Biochemist: Our target is a YdgH/BhsA/McbA-like domain-containing protein, with this sequence: MKHFYSYLTAALLAGASFSALAAPLSVTAVNNQQAAGLQSLGAVSVSGVAGTSDDAVRKLQEKAADQGASHYRIIGLDTPGDSSLWRGNAEIYR

The starting nanobody, numbered sequentially rather than by an antibody scheme, is: QVQLQESGGGLVQAGGSLRLSCAASGSIENVELMGWYRQAPGKQREFVAISFGFDTNPAGSVKGRFTISRDNAKNTVYLQMNSLEPEDTAVYYCNVYDGGVSYWGQGTQVTVSA

A model of the two together, with the target as the first chain:
Amino acid sequence: MKHFYSYLTAALLAGASFSALAAPLSVTAVNNQQAAGLQSLGAVSVSGVAGTSDDAVRKLQEKAADQGASHYRIIGLDTPGDSSLWRGNAEIYR
Amino acid sequence: QVQLQESGGGLVQAGGSLRLSCAASGSIENVELMGWYRQAPGKQREFVAISFGFDTNPAGSVKGRFTISRDNAKNTVYLQMNSLEPEDTAVYYCNVYDGGVSYWGQGTQVTVSA
């Protein structure tokens, strides 16, 4: 349980660092309860992502920011057919 | 570039069923991510169910009553809505994410009477 929270925190920090020039992409993870009452902006996805699951999460954060979201919630994240390529999707919120 | 056509809404009594359809057409790359959202009067639009490739994920509040499915040959997503309750009354929207762009339908009204 601790390492899940640690990974999520690291992913958020890495996402902010990847934005590099400022924190205009401060898109933060939310859980189901935190998302309640937020306005849904739909979902985004990524596929064919080489590297680690953190690389896929980072790309999902970028896609959420592109849609004008302030928050995201990962729905799925896996490597289809035991490939080394990640795919994922997230709900995004205003 | 992508057009969404929703259908299947209407008025139904509590305990009844409806099936919503959303057909995507136009300049489609590869529609893997389709979903249903709803907005009840005075509430924010909320997630109902999403289809991603072969996986499906319904919201907890509709799990067991609503089933999302798709026909990839027709780029169409469906929402089978069973055991409808008055609280399910809302405008239901289709959402598609394709080619880095999010598309929304105009919505279809579902009204569940007691």

Where does it sit?

Structural biologist: Against the target's strands, around Leu41 to Ser45, Ile75 and Arg87 to Glu91, with CDR3 reaching a nearby helix. Every structure and binding change here is a computed prediction, not a measurement.

Biochemist: Each step mutates the best nanobody so far, our reference. Does Ile50→Leu with Gly100→Ala strengthen or weaken the complex?

Structural biologist: It strengthens the predicted complex, so this becomes the reference. In CDR2, Leu50 lies against target Ile75, as isoleucine does. In CDR3, Ala100 keeps the backbone hydrogen bond to target Gln67. The binder's Gly99 gains a backbone hydrogen bond to target Lys63, while its Asn95 loses a bond to target Ala43. Neither mutation can take sole credit.

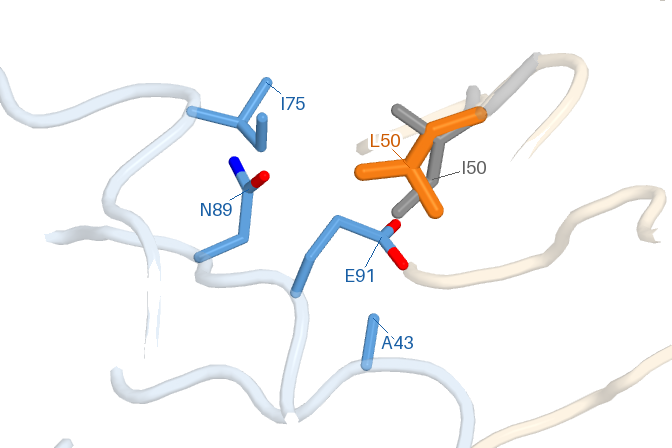
Ile50→Leu, with the old side chain gray, the new one orange, and target Ala43, Ile75, Asn89 and Glu91 blue. Throughout, dashed lines are the polar contacts of just the one model drawn; the description keeps to bonds found in a majority of the models.

Biochemist: Leu50→Glu: keep or toss, binding-wise?

Structural biologist: Toss; predicted binding worsens sharply, and no reliable pose emerges. The likely problem is replacing a hydrophobic contact on target Ile75 with a negative charge near target Glu91.

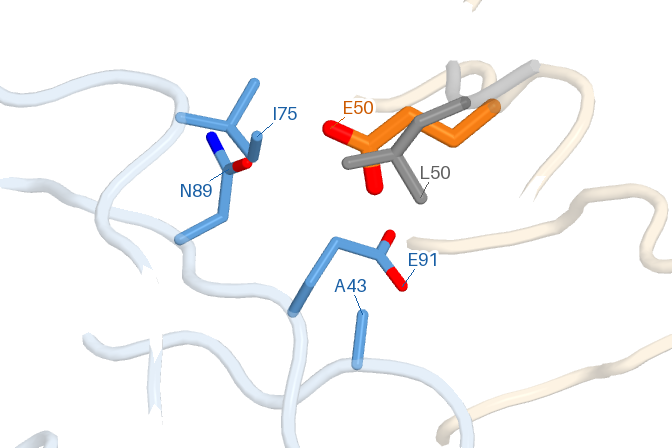
Leu50→Glu, overlaid on the reference pose, with target Ala43, Ile75, Asn89 and Glu91.

Biochemist: If the Phe52→Tyr variant were built, would it beat the reference?

Structural biologist: Probably not; they're predicted to be about even. This CDR2 ring still rests on target Ser45, Arg87 and Asn89, trading contact with target Gly88 for a hydrogen bond to the target's Val46 backbone. Phenylalanine stays.

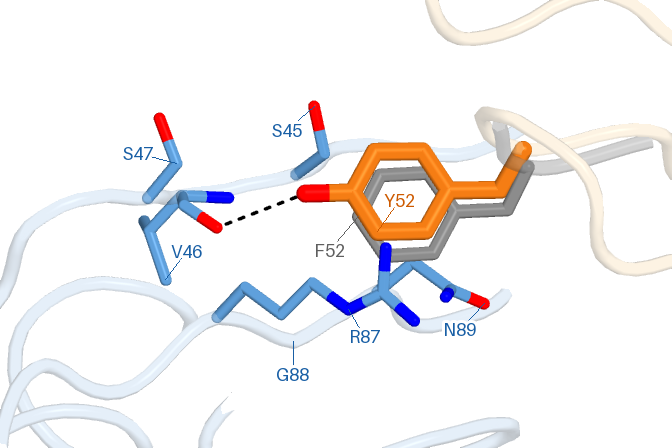
Phe52→Tyr among target Ser45, Val46, Arg87, Gly88 and Asn89.

Biochemist: Which better describes Ala100→Lys, a stronger binder or a weaker one?

Structural biologist: Neither; modelled binding is about equivalent, so alanine stays. The bond to target Gln67 comes from the binder's backbone, which lysine supplies too.

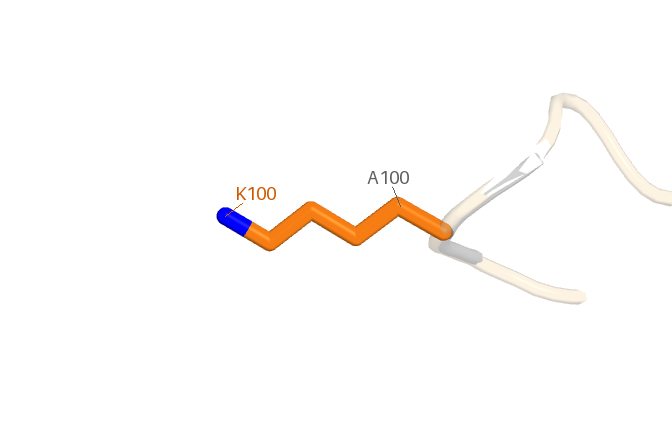
Ala100→Lys, with no target residue near enough to draw.

Biochemist: Does Tyr97→Lys with Ser102→Gly strengthen or weaken the complex?

Structural biologist: It greatly weakens the predicted complex, leaving the pose uncertain. In the reference's CDR3, Tyr97 covers target Val44 and Ser45, while Ser102 grazes target Leu41 and Gln67. Lysine lacks the flat ring and glycine may loosen the loop, but their effects can't be separated.

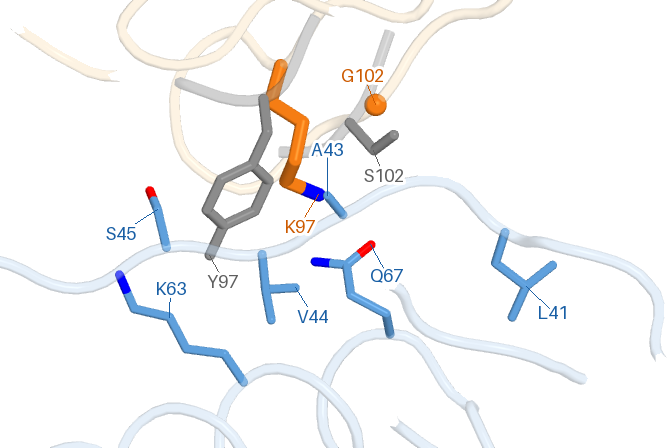
Tyr97→Lys and Ser102→Gly near target Leu41, Val44, Ser45 and Gln67.

Biochemist: Keep or toss Leu50→Ser?

Structural biologist: Keep; predicted binding improves, and the reference now carries Ser50 and Ala100. Serine gives up leucine's contact with target Ile75 and only brushes target Asn89 and Glu91. Those contacts alone don't explain the gain, though a small, neutral hydroxyl may suit such polar neighbours better than a bulky hydrocarbon.

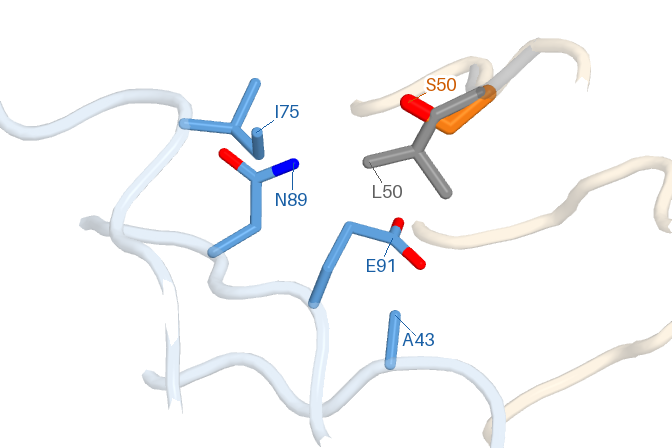
Leu50→Ser beside target Ala43, Ile75, Asn89 and Glu91.

Biochemist: Would an Ala100→Val variant beat this new reference?

Structural biologist: Probably not; their computed binding is about level. The branched side chain leaves the backbone bond to target Gln67 intact and adds no contact.

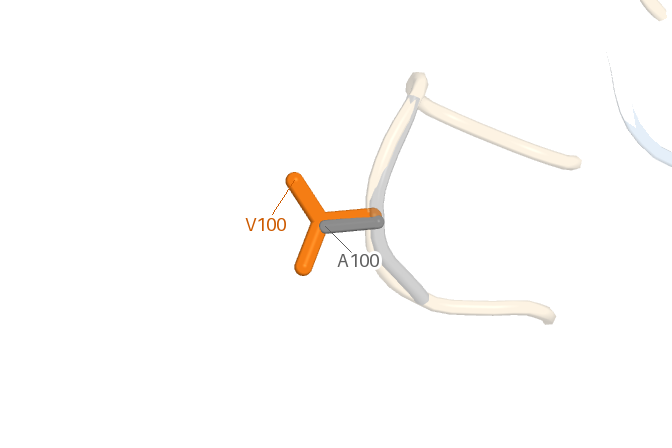
Ala100→Val in close-up.

Biochemist: Is Ala100→Gln a stronger binder or a weaker one?

Structural biologist: Neither, by prediction, so alanine remains. Glutamine's amide could make hydrogen bonds, yet only the same backbone bond to target Gln67 appears.

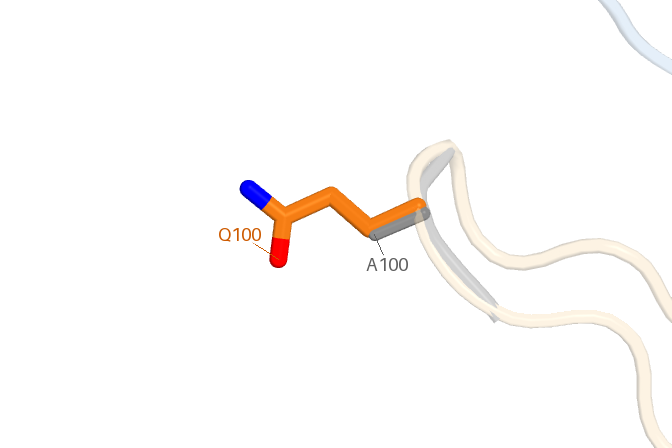
Ala100→Gln in close-up.

Biochemist: Do Leu33→Arg and Tyr97→Gly together strengthen or weaken the complex?

Structural biologist: They weaken it severely in the prediction, with no dependable pose. In the reference, CDR1's Leu33 nestles against target Ala43, Val44, Ser45 and Asn89, sharing that surface with binder Tyr97. Adding a charge while removing the ring plausibly dismantles this patch, though either might suffice.

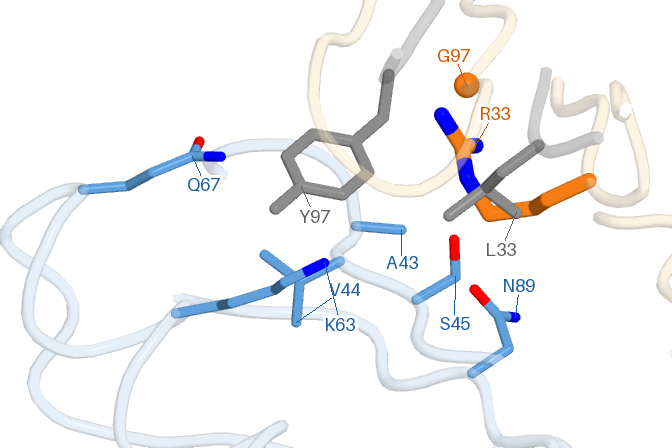
Leu33→Arg and Tyr97→Gly near target Ala43, Val44, Ser45 and Asn89.

Biochemist: Phe52→Tyr again, now alongside Ser50: keep or toss?

Structural biologist: Toss; modelled binding is much worse. The pose shifts, and the ring leaves the target's Ser45 and Arg87 to Asn89 for its Ile74, Ile75 and Gly76, hydrogen-bonding to the Ile74 backbone. The same mutation is neutral alongside binder Leu50, so tolerance in one background needn't transfer to another.

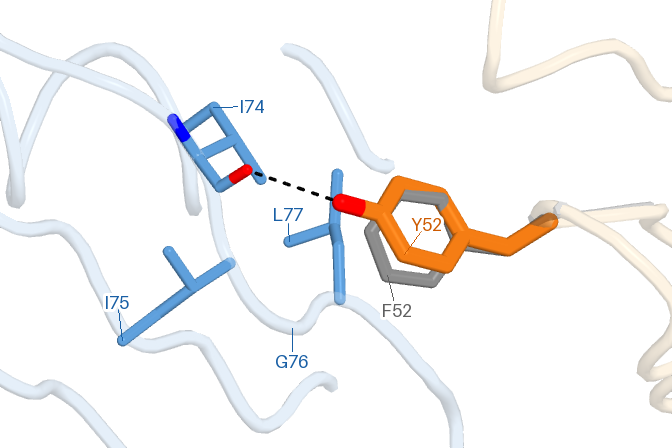
Phe52→Tyr, with the old binder overlaid on the new pose, near target Ile74, Ile75, Gly76 and Leu77.

Biochemist: Assuming Ser50→Asp were built, would it beat the reference?

Structural biologist: Probably not; it's expected to fall far short, and can't be placed reliably. Serine sits at the edge of target Asn89 and Glu91, where a carboxylate would probably be repelled. That fits the glutamate result.

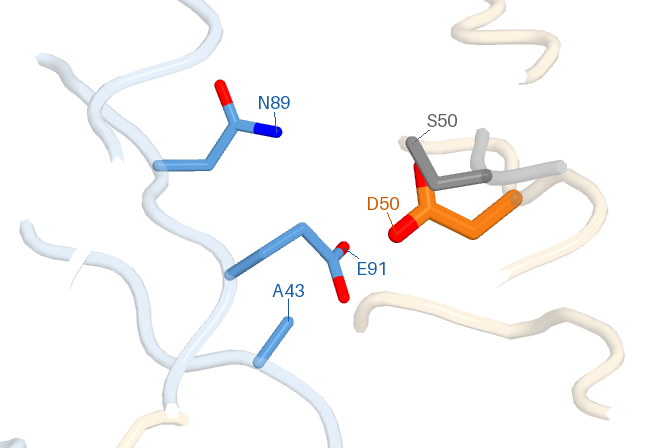
Ser50→Asp, overlaid on the reference pose, with target Ala43, Asn89 and Glu91.

Biochemist: Which describes Asp55→Glu, stronger or weaker?

Structural biologist: Neither; predicted binding is similar, and aspartate stays. In CDR2, Asp55 forms a salt bridge with target Arg87 but also lies near the like-charged target Asp78. Glutamate holds no steady contact, so losing both attraction and repulsion may cancel out.

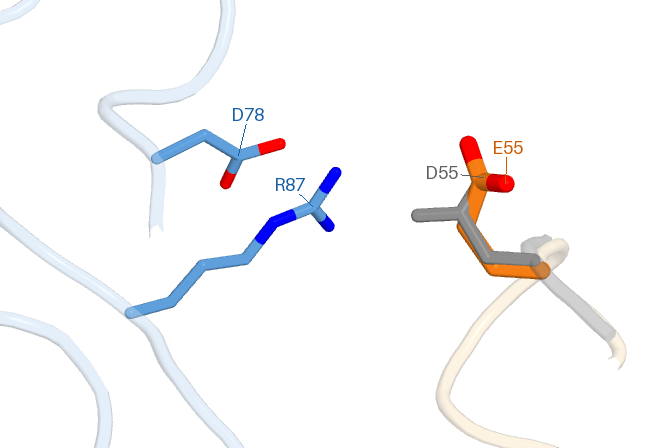
Asp55→Glu near target Asp78 and Arg87.

Biochemist: Does Gly99→Leu with Ser102→Asn strengthen or weaken the complex?

Structural biologist: It weakens the modelled complex. Asn102 engages more than serine, touching target Gly42 and hydrogen-bonding to the target's Ala43 backbone and Gln67. But position 99 loses its backbone bond to target Lys63. Binder Tyr97 also picks up target Ala43, while binder Leu33 loses target Ser45. Perhaps the loop needs glycine's flexibility, but this pair can't establish that.

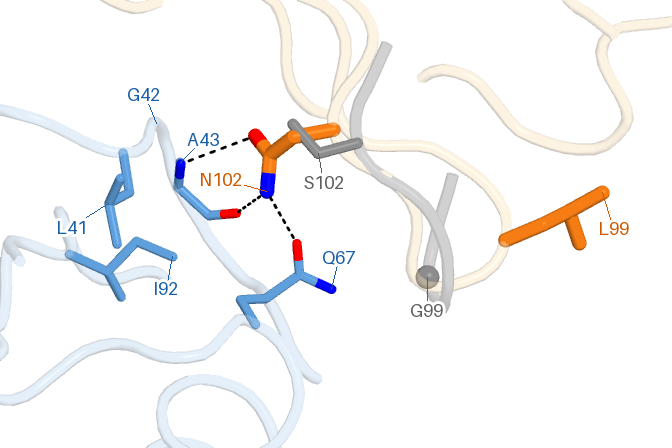
Ser102→Asn and Gly99→Leu with target Leu41, Gly42, Ala43 and Gln67.

Biochemist: Asn57→Asp: keep or toss?

Structural biologist: Toss; computed binding worsens. Either side chain at this CDR2 position lies against target Ile75, so the contacts don't explain it. A charge may be costlier than a neutral amide to shield from water there.

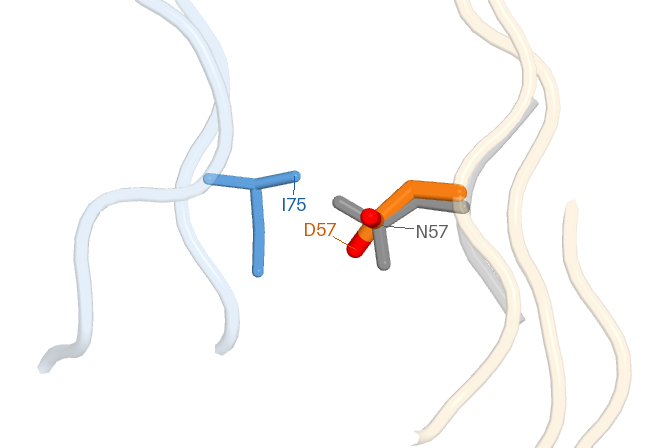
Asn57→Asp beside target Ile75.

Biochemist: Would Ser50→Ile with Ser102→Ala beat the reference?

Structural biologist: Probably not; the prediction puts it far behind. Ile50 regains target Ile75 in place of serine's light polar contacts, Ala102 grazes only target Gln67, and binder Tyr37 gains a hydrogen bond to the target's Ala43 backbone. Added contacts needn't mean improvement. The result fits a preference for serine at 50, although Ala102 may contribute.

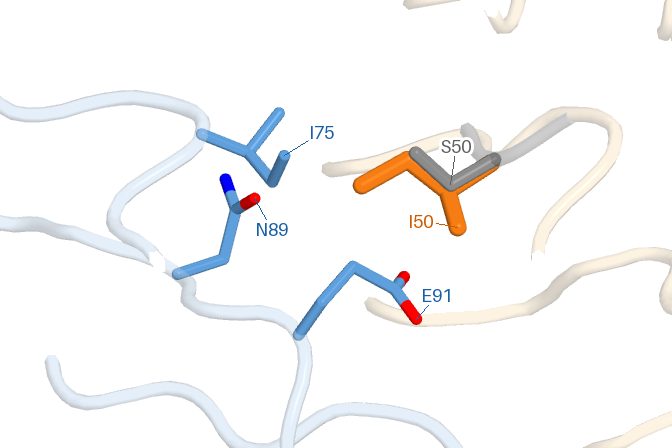
Ser50→Ile with target Ile75, Asn89 and Glu91.

Biochemist: Is Leu33→Asp a stronger binder or a weaker one?

Structural biologist: A far weaker one, as modelled, with no trustworthy pose. This isolates position 33. Leucine covers target Ala43, Val44, Ser45 and Asn89, an uncharged patch that probably offers a short carboxylate little in return for shedding water.

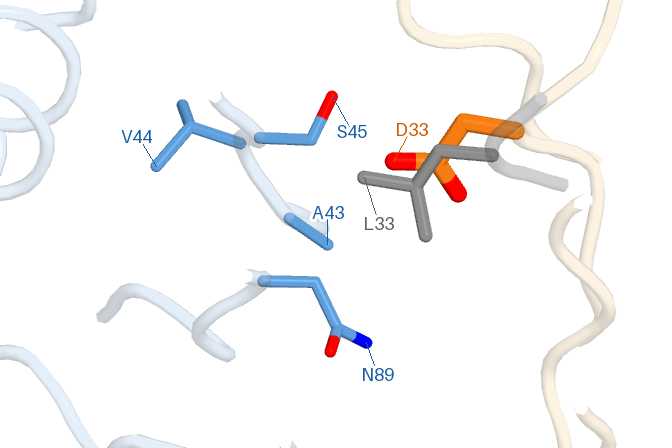
Leu33→Asp, overlaid on the reference pose, with target Ala43, Val44, Ser45 and Asn89.

Biochemist: Does Ser102→Thr strengthen or weaken the complex?

Structural biologist: It's predicted to do neither, so serine stays. Threonine replaces glancing contacts with target Leu41 and Gln67 with a hydrogen bond to that glutamine. Such a bond may merely replace one to water.

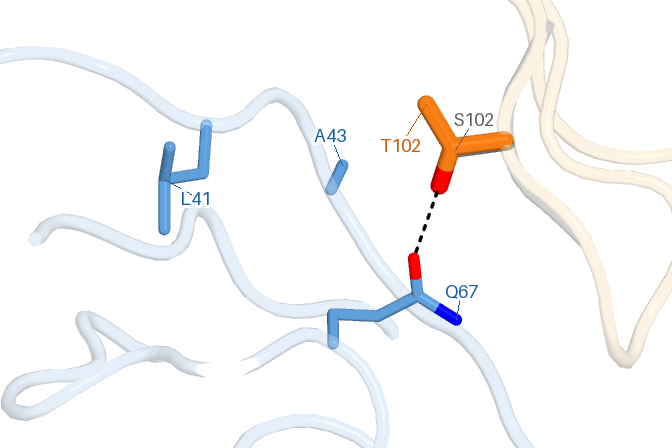
Ser102→Thr near target Leu41, Ala43 and Gln67.

Biochemist: Leu33→Arg with Ser102→Tyr: keep or toss?

Structural biologist: Toss; expected binding drops steeply, and the pose is unresolved. Arginine puts a long, charged side chain where leucine fits against the target's strands, and tyrosine may crowd target Leu41 and Gln67, which serine just skims. Either could be responsible.

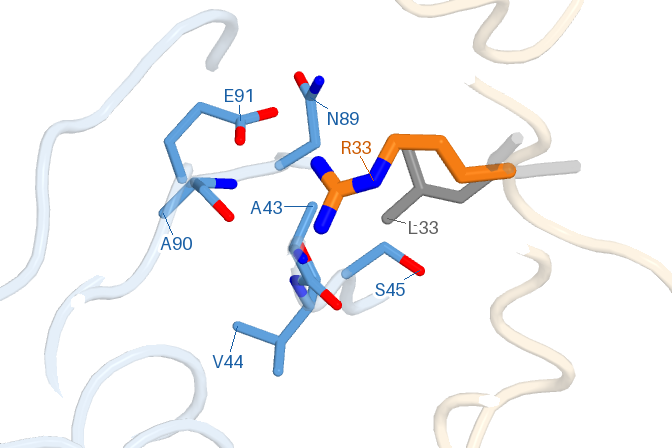
Leu33→Arg, overlaid on the reference pose, with target Ala43, Val44, Ser45 and Asn89.

Biochemist: If Phe52→Leu with Gly99→Ser were built, would it beat the reference?

Structural biologist: Probably not; it's predicted to be much worse. Leu52 retains target Gly88 and Asn89 but lacks the ring's reach to target Ser45 and Arg87. Ser99 loses the backbone bond to target Lys63, which binder Tyr97 now touches. Both losses could matter.

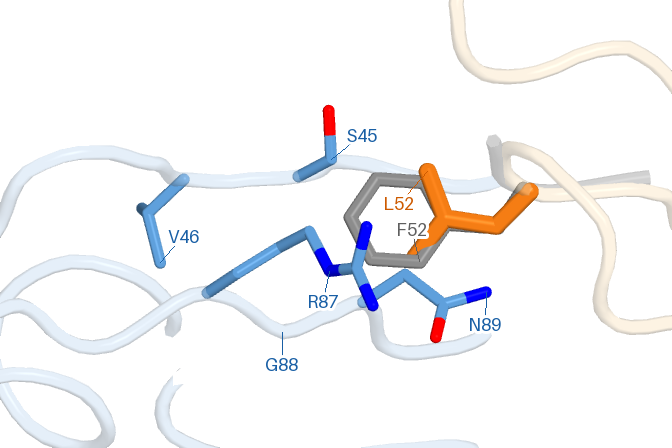
Phe52→Leu among target Ser45, Val46, Arg87, Gly88 and Asn89.

Biochemist: Which design is best overall?

Structural biologist: The one carrying Ile50→Ser and Gly100→Ala relative to the start. It's predicted to bind far better than the starting nanobody, with a confidently modelled interface. Its sequence is: QVQLQESGGGLVQAGGSLRLSCAASGSIENVELMGWYRQAPGKQREFVASSFGFDTNPAGSVKGRFTISRDNAKNTVYLQMNSLEPEDTAVYYCNVYDGAVSYWGQGTQVTVSA

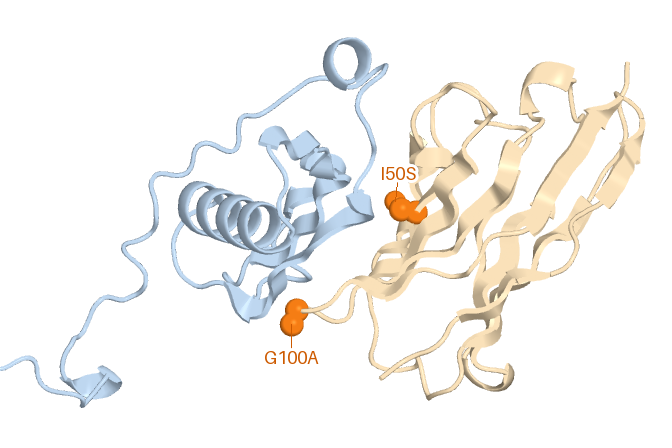
The final complex, with the target pale blue, the binder pale orange, and the changed side chains, Ser50 and Ala100, as orange spheres.

Biochemist: So what does this target want from a binder?

Structural biologist: The predictions favor hydrophobic and aromatic side chains over its strands: the binder's Leu33, Phe52 and Tyr97. Binder framework residues Tyr37, Gln44, Arg45, Phe47 and Trp104 extend the interface across target Gly37 to Gly42 and Glu91, though no step tests them.

On the binder, they also favor small, neutral serine at 50, asparagine over aspartate at 57, and a CDR3 whose backbone at Gly99 and position 100 reaches target Lys63 and Gln67. Position 100 accepts alanine, valine, lysine or glutamine, 55 accepts either acid, and 102 accepts serine or threonine.

They disfavor acids at binder positions 33, 50 and 57, and tyrosine at 52 alongside Ser50. Arginine at 33, leucine at 52 and replacements for Tyr97 or Gly99 also look risky, though that evidence comes only from paired mutations.